A tryptophan sits among leucines and charged residues on a helix of the target, a GIY-YIG nuclease family protein from Paenibacillaceae. This helical surface and a neighbouring strand and loop form the site for a nanobody.

Target sequence: MSILRGALQAYAQSFRPMGVYQIRNVKNGKILVLGSMDLTGARNRLSFMQQSNLNSIHELQSDWKIYGGDSFVFEELDLIKPREETMNDSSELNEYQQEVDALLELWIEKLEPFGDKGYNKPKRK

Starting nanobody: QLQLVESGGGLVQAGGSMRLSCAASRNIRYFEVGWHRQAPGKQRELVAKIVYDSTDYADSVKGRFTISRDNTKNTVYLQMNSLKVEDTAVYYCAALLGIDTPPYWGQGTQVTVSS

Computed backbone of the complex, before any changes:
Amino acid sequence: MSILRGALQAYAQSFRPMGVYQIRNVKNGKILVLGSMDLTGARNRLSFMQQSNLNSIHELQSDWKIYGGDSFVFEELDLIKPREETMNDSSELNEYQQEVDALLELWIEKLEPFGDKGYNKPKRK
Amino acid sequence: QLQLVESGGGLVQAGGSMRLSCAASRNIRYFEVGWHRQAPGKQRELVAKIVYDSTDYADSVKGRFTISRDNTKNTVYLQMNSLKVEDTAVYYCAALLGIDTPPYWGQGTQVTVSS
């Protein structure tokens, strides 16, 4: 308990939560699955785009015009575990980005957010 | 999806050695990878795990088993020395990334230690 609490506190002090999220269109059920090294910032960015009606996410552009920005909701999917031997070092930030990318790949494979199911673009081969 | 295939199991005399392999269908550098085992009539138990260079072992196997990783082959190994009849079980490889994602499991490989 105390070790986990200390690691979570250090994580919160050093980094914002990192992981994978989706933006879901509640009108048609389509999802866009994304990774971020700053989930709080990603959530705030969507909220700002909705308040200002200024969408900067290319994949959502057409449906934003059709259904409006308030049709999109932010949903956290998974988090990267804090590592005990690594903290806010710049070389460690590159490792965290690679972990976020790996976790994102797993969630994209799981959710298959392509075509009628979502806004992600499949890899060409 | 991530596929895991265990190999290297079989019949071995007590006191002998055996190495199990867990081959992954993709790069597992960032995954927590563990070996679990299930003896007849018992619950599946963690035997050893590796995250980057950090390893951890069940008390019952410390000093006898060694977990290691070869990222160039996407493979994790369990070297088992000084085997005992009590080590007889189906051994499973599991890989985990993230907090809320369930582990990926292999199909298992049988290890039988005869006296």

All structures and binding outcomes here come from computation, not experiment. Numbering runs sequentially along each chain, without an antibody scheme. Every mutation is made in the template, the best nanobody so far.

## Design 1: Arg29Ser/Phe31Ala

Q: In CDR1, Arg29 forms a salt bridge with target Glu95, and Phe31 rests on target Leu106. Can I order Arg29Ser/Phe31Ala without worrying about losing binding?

A: No, predicted binding drops, and no reliable pose emerges. Losing either contact could be responsible.

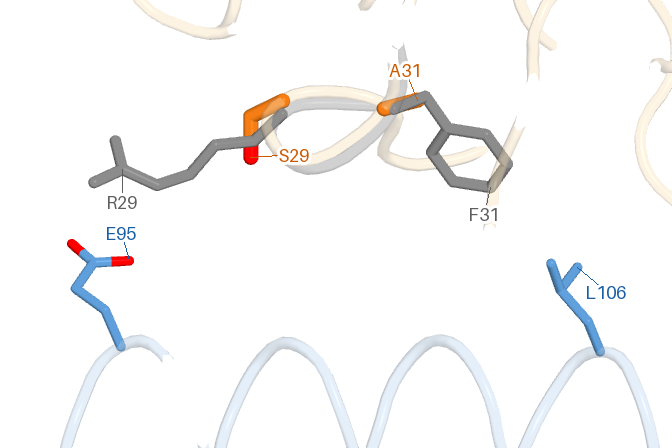
Arg29Ser/Phe31Ala laid onto the template's pose, with old side chains gray, new ones orange, and target Glu95 and Leu106 blue. The close-ups each come from a single predicted structure, whose polar contacts are dashed; the text goes by what most predictions agree on, which may be fewer bonds.

## Design 2: Thr101Arg

Q: Thr101 in CDR3 hydrogen-bonds to target Asp78 and Trp107. What is the outcome of Thr101Arg?

A: No meaningful shift is predicted. Arginine lies against target Leu106 and Trp107, perhaps offsetting the lost hydrogen bonds.

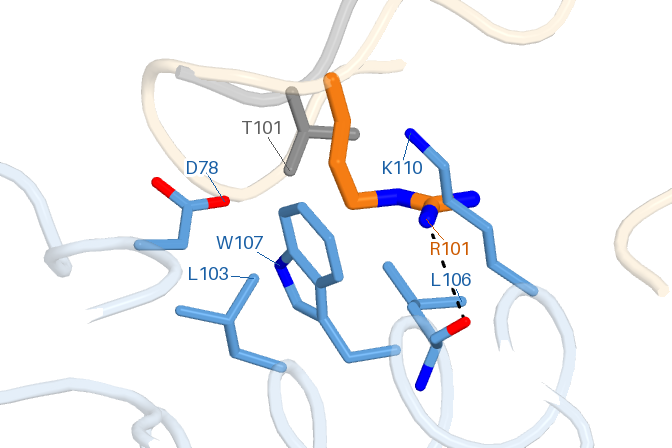
Thr101Arg beside target Asp78, Leu106 and Trp107.

## Design 3: Leu97Ile/Ile99Trp

Q: In CDR3, Leu97 contacts target Ala102, Leu103 and Leu106. Ile99 lies against target Leu79 and Lys81, its backbone bonded to the strand. Would you expect Leu97Ile/Ile99Trp to help?

A: No, it is expected to hinder engagement, and the pose becomes uncertain. Either altered branching or added bulk may spoil the fit.

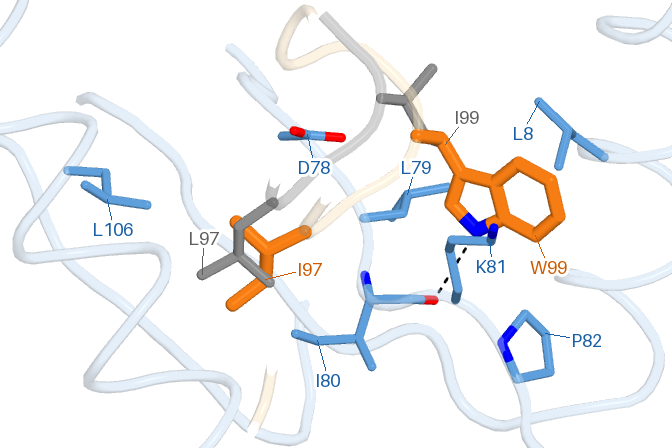
Leu97Ile/Ile99Trp with target Leu79, Lys81 and Leu106.

## Design 4: Tyr30Arg

Q: Tyr30 in CDR1 rests on target Gln98 and Glu99, hydrogen-bonding to the former. I only have budget for improvements. Does Tyr30Arg qualify?

A: It doesn't; predicted binding goes down, with no dependable pose. Despite the acidic neighbours, a flexible, charged side chain may cover this surface poorly.

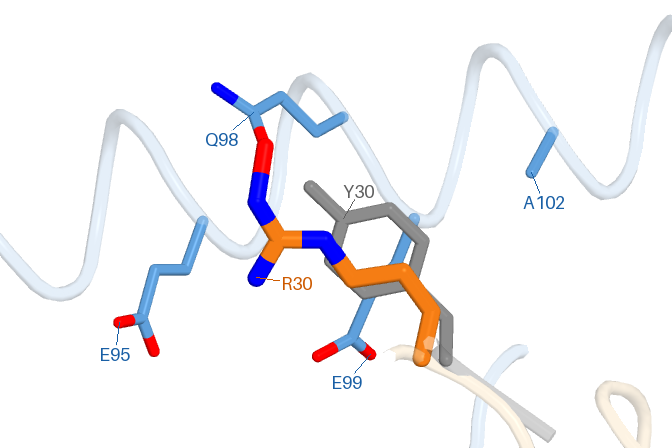
Tyr30Arg near target Gln98 and Glu99.

## Design 5: Asp100Ile

Q: Asp100 in CDR3 hydrogen-bonds through its backbone to target Asp78, with their side chains close together. Can I order Asp100Ile without losing binding?

A: Yes, binding is predicted to improve, and this becomes the template. Isoleucine keeps the backbone bond and leans on target Asp78. Relief of charge repulsion probably explains the gain, which comes even as binder Glu32 loses its salt bridge to target Lys81.

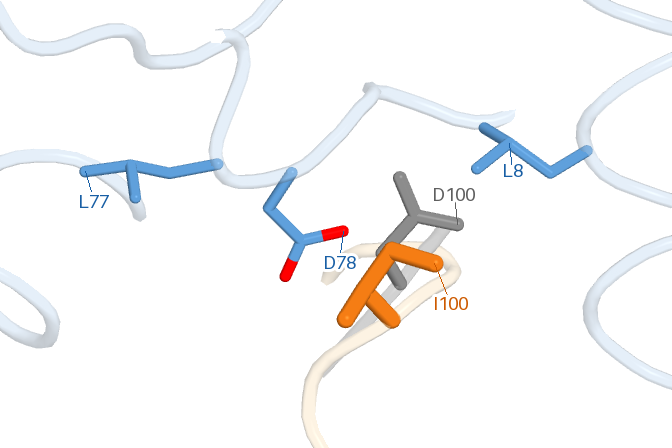
Asp100Ile near target Leu77 and Asp78, with the old binder laid onto the new pose.

## Design 6: Arg26Tyr

Q: Arg26 in CDR1 forms salt bridges with target Glu105 and Glu109. What does Arg26Tyr do to binding?

A: A reduction is predicted. Tyrosine only grazes target Leu106, and binder Gln1 loses its backbone bond to target Glu109, although the binder's Glu32 bridge returns. This acidic patch seems to prefer a positive partner.

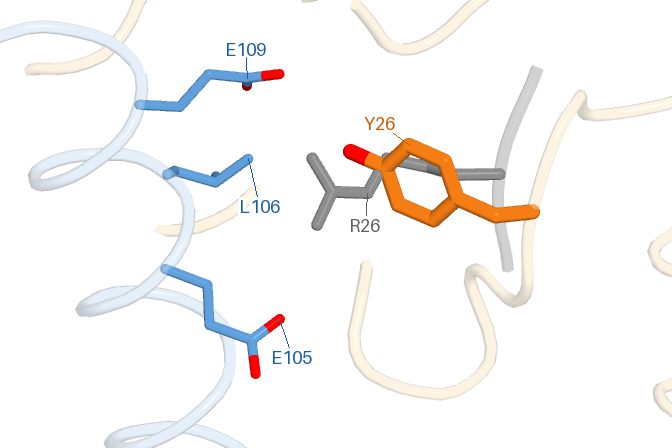
Arg26Tyr with target Glu105, Leu106 and Glu109.

## Design 7: Ile100Asn

Q: Binder Ile100 meets target Asp78 through both backbone and side chain. Would Ile100Asn help?

A: No, modelled engagement seems unaffected. Asparagine keeps those contacts and bonds to the backbone of target Leu77. Elsewhere in the binder, Glu32 regains its bridge and Thr101 loses its backbone bond. Since polar and nonpolar replacements fare alike, removing aspartate's charge is probably what matters. The template keeps Ile100.

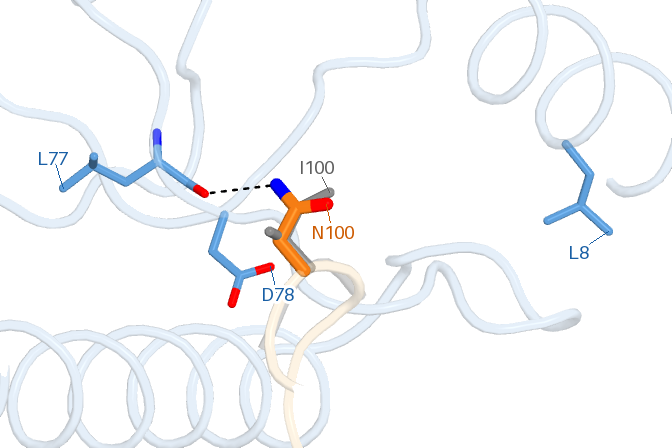
Ile100Asn beside target Leu77 and Asp78.

## Design 8: Thr101Leu

Q: Binder Thr101 still hydrogen-bonds to target Asp78 and Trp107. On a budget reserved for improvements, does Thr101Leu qualify?

A: It qualifies; predicted binding rises greatly, making this the template. Leucine keeps the backbone bond to target Asp78 and nestles against target Leu106, Trp107 and Lys110. Binder Tyr30 also gains a hydrogen bond to target Glu95. Burying nonpolar surface likely outweighs threonine's lost side-chain bonds.

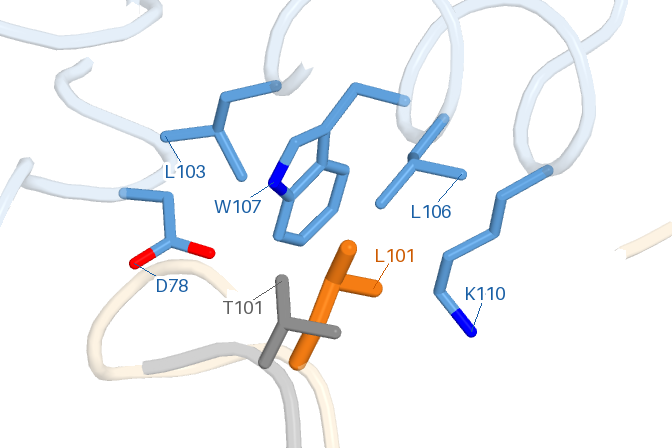
Thr101Leu with target Leu106, Trp107 and Lys110.

## Design 9: Gly98Lys

Q: Gly98 in CDR3 lightly brushes target Asp78, Leu79, Lys81 and Leu103. Can I safely order Gly98Lys?

A: No, predicted binding falls sharply, and no convincing pose is found. There is probably too little room for lysine between the target's strand and helix.

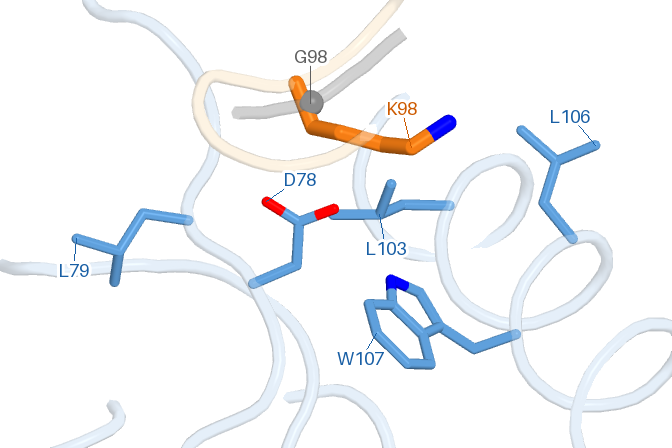
Gly98Lys near target Asp78, Leu79 and Leu103.

## Design 10: Glu32Gln

Q: Glu32 in CDR1 can form a salt bridge with target Lys81. What is the outcome of Glu32Gln?

A: Computed binding shows no meaningful shift. Glutamine makes no lasting target contact. The bridge already comes and goes between designs, so it probably contributes little.

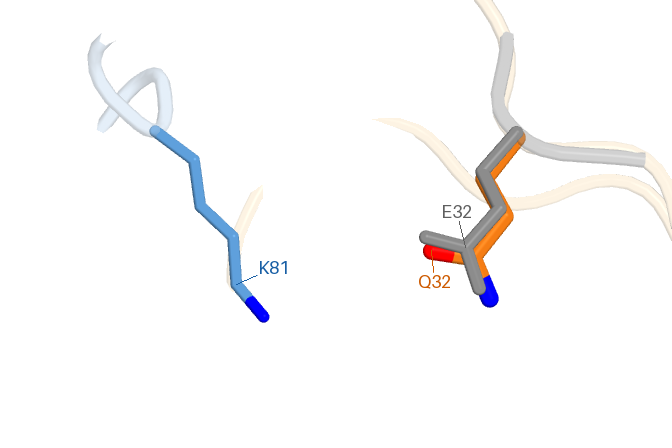
Glu32Gln with target Lys81.

## Design 11: Tyr52Phe/Tyr104His

Q: Tyr52 in CDR2 hydrogen-bonds to target Arg83 and Glu99, while Tyr104 in CDR3 rests on target Leu106. Would you expect Tyr52Phe/Tyr104His to help?

A: No, predicted engagement is about the same. Phenylalanine only skims target Arg83, histidine still meets target Leu106, and binder Gln1 loses its backbone bond. The hydroxyl of Tyr52 appears dispensable.

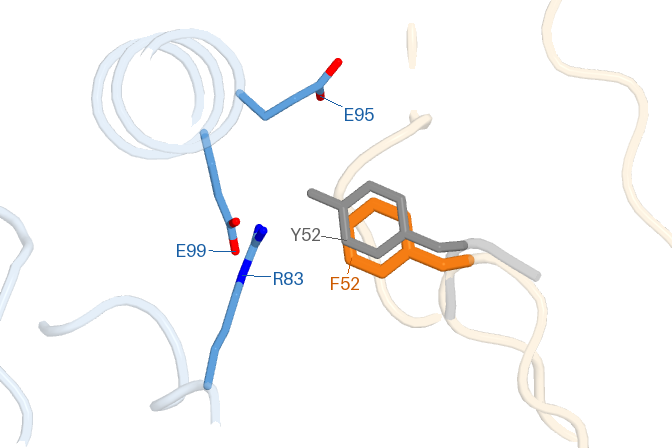
Tyr52Phe near target Arg83 and Glu99.

## Design 12: Tyr30Phe/Ile99Leu

Q: Binder Tyr30 hydrogen-bonds to target Glu95 and Gln98, while binder Ile99 contacts target Asp78, Leu79 and Lys81. Does Tyr30Phe/Ile99Leu qualify as an improvement?

A: It doesn't; predicted binding is flat. Phenylalanine loses the hydrogen bonds but stays against the helix. Leucine preserves isoleucine's contacts, including backbone pairing with target Leu79, suggesting that either isomer fits.

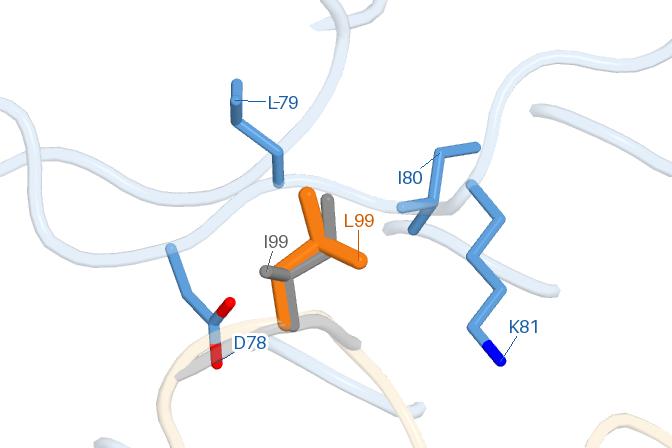
Ile99Leu beside target Asp78, Leu79 and Lys81.

## Design 13: Gly98Ala

Q: Binder Gly98 makes only glancing contact with target Leu103 and the nearby strand and loop. Can I order Gly98Ala without losing binding?

A: No, a large drop is predicted. Alanine presses on target Leu103 and binder Leu96 meets target Lys81, but binder Leu97 leaves target Leu106 and binder Tyr30 loses its bond to target Glu95. As lysine also fares badly, CDR3 may need glycine's small size or its unusual backbone angles.

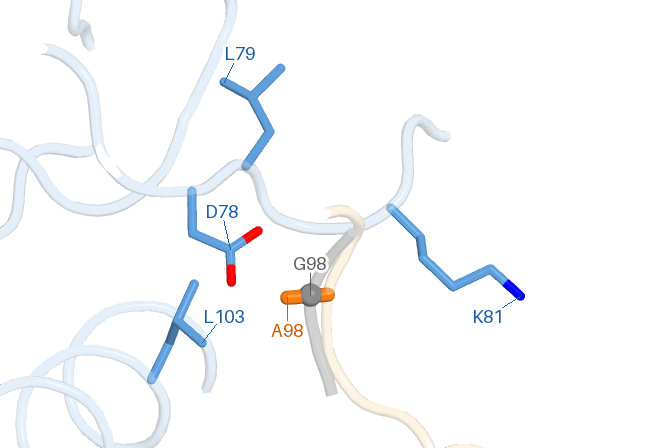
Gly98Ala with target Leu79, Lys81 and Leu103.

## Design 14: Tyr30Phe

Q: Binder Tyr30 bonds to target Glu95 and Gln98, and its ring covers target Gln98 and Glu99. What does Tyr30Phe do alone?

A: No meaningful change in binding is computed. The ring contacts persist without the hydrogen bonds, suggesting that the hydroxyl adds little.

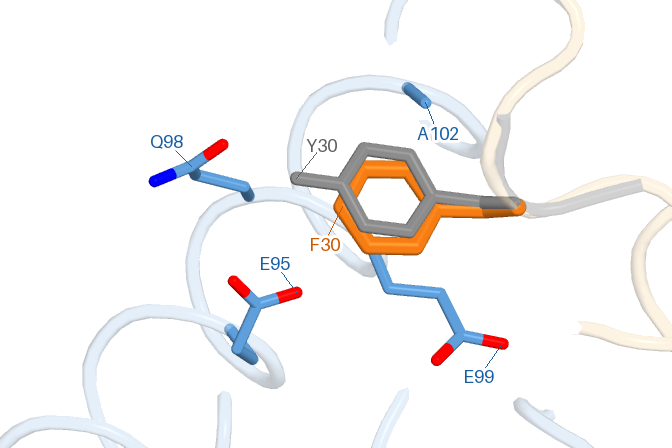
Tyr30Phe near target Glu95, Gln98 and Glu99.

## Design 15: Tyr30Val/Leu96Lys

Q: Binder Tyr30 still covers target Gln98 and Glu99, while Leu96 in CDR3 scarcely reaches target Lys81. Would Tyr30Val/Leu96Lys help?

A: Yes, it is predicted to help, and both mutations enter the template. Valine still rests on target Gln98 and Glu99, while the new lysine has no stable target partner. The contacts do not explain the gain, and neither mutation can be credited alone.

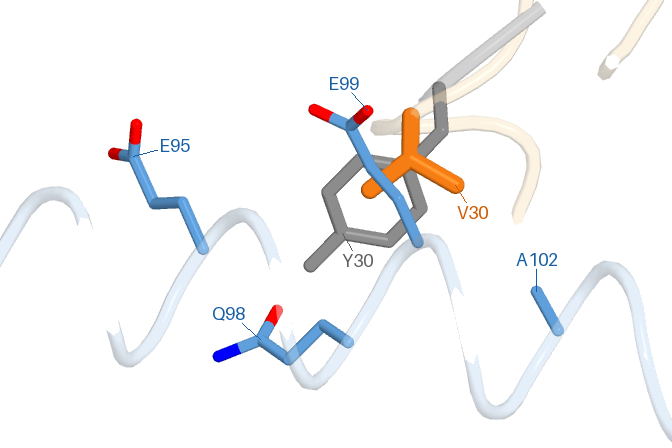
Tyr30Val beside target Gln98 and Glu99.

## Design 16: Tyr104Leu

Q: Binder Tyr104 lies against target Leu106. If I pay only for improvements, does Tyr104Leu qualify?

A: It doesn't; modelled binding stays level. The new leucine hardly reaches target Leu106, which also loses contact with binder Leu97, while binder Arg26 settles against target Glu105. An aromatic ring seems optional here.

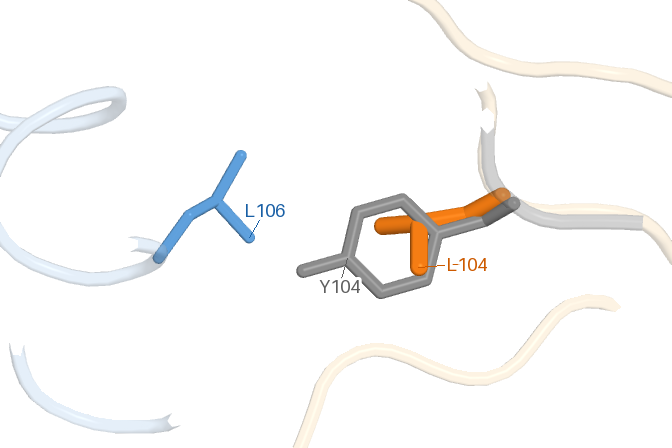
Tyr104Leu with target Leu106.

## Design 17: Leu101Val

Q: Binder Leu101 touches target Leu106, Trp107 and Lys110. Is Leu101Val safe to order?

A: No, binding is expected to drop. Valine keeps the backbone bond to target Asp78, but its side chain reaches only target Trp107. It is probably too short to fill the patch.

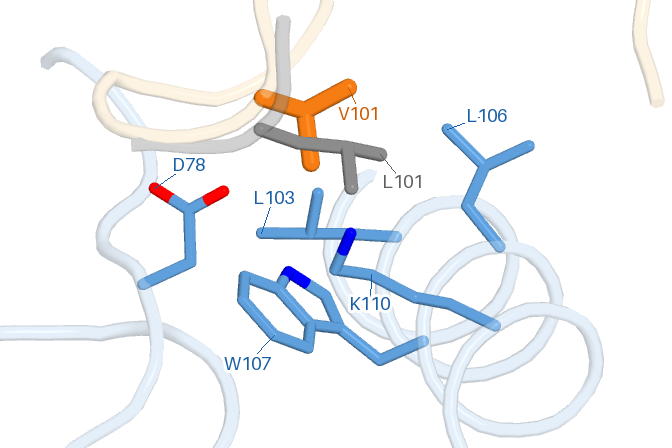
Leu101Val near target Leu106, Trp107 and Lys110.

## Design 18: Tyr52Gly

Q: Binder Tyr52 leans on target Arg83 and hydrogen-bonds to it and to target Glu99. What is the outcome of Tyr52Gly?

A: No meaningful shift is predicted, although glycine has no persistent target contact. Together with the phenylalanine design, this suggests that the position contributes little.

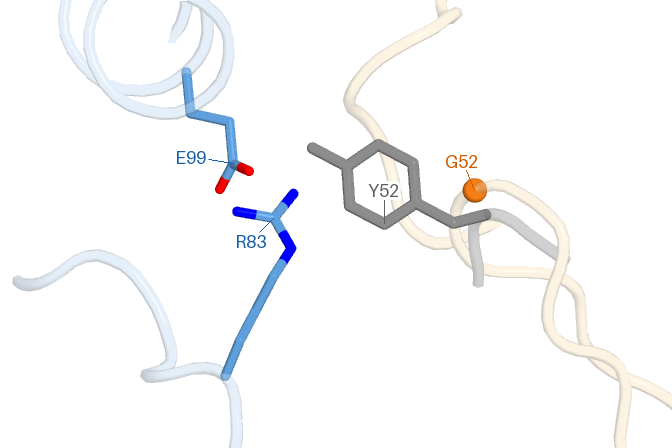
Tyr52Gly with target Arg83 and Glu99.

## What this target wants

Design 15 is the best overall, with predicted binding far better than the start. It carries Tyr30Val/Leu96Lys/Asp100Ile/Thr101Leu.

Final nanobody: QLQLVESGGGLVQAGGSMRLSCAASRNIRVFEVGWHRQAPGKQRELVAKIVYDSTDYADSVKGRFTISRDNTKNTVYLQMNSLKVEDTAVYYCAAKLGIILPPYWGQGTQVTVSS

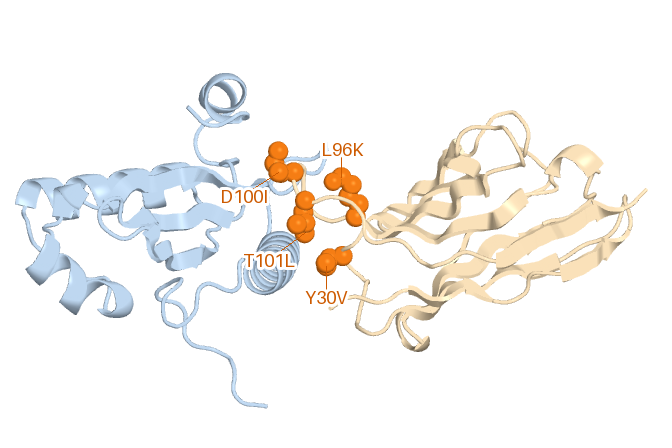
The final complex, with the target pale blue, the binder pale orange and side chains that differ from the start as orange spheres.

The predictions favor a CDR3 whose backbone bonds to target Asp78 and Leu79 while its side chains cover the helix around target Leu106 and Trp107. In the binder, that means glycine at 98, an uncharged residue at 100 and leucine at 101, supported by Leu97 and by isoleucine or leucine at 99.

In CDR1, they favor Arg26 facing the target's glutamates and an uncharged side chain with nonpolar surface at 30, where valine paired with Lys96 does best. Binder positions 32, 52 and 104 tolerate the changes tried.

The predictions argue most strongly against adding a side chain at binder position 98. They also disfavor aspartate at 100, shortening Leu101, tyrosine at 26, arginine at 30, and the pairs Arg29Ser/Phe31Ala and Leu97Ile/Ile99Trp.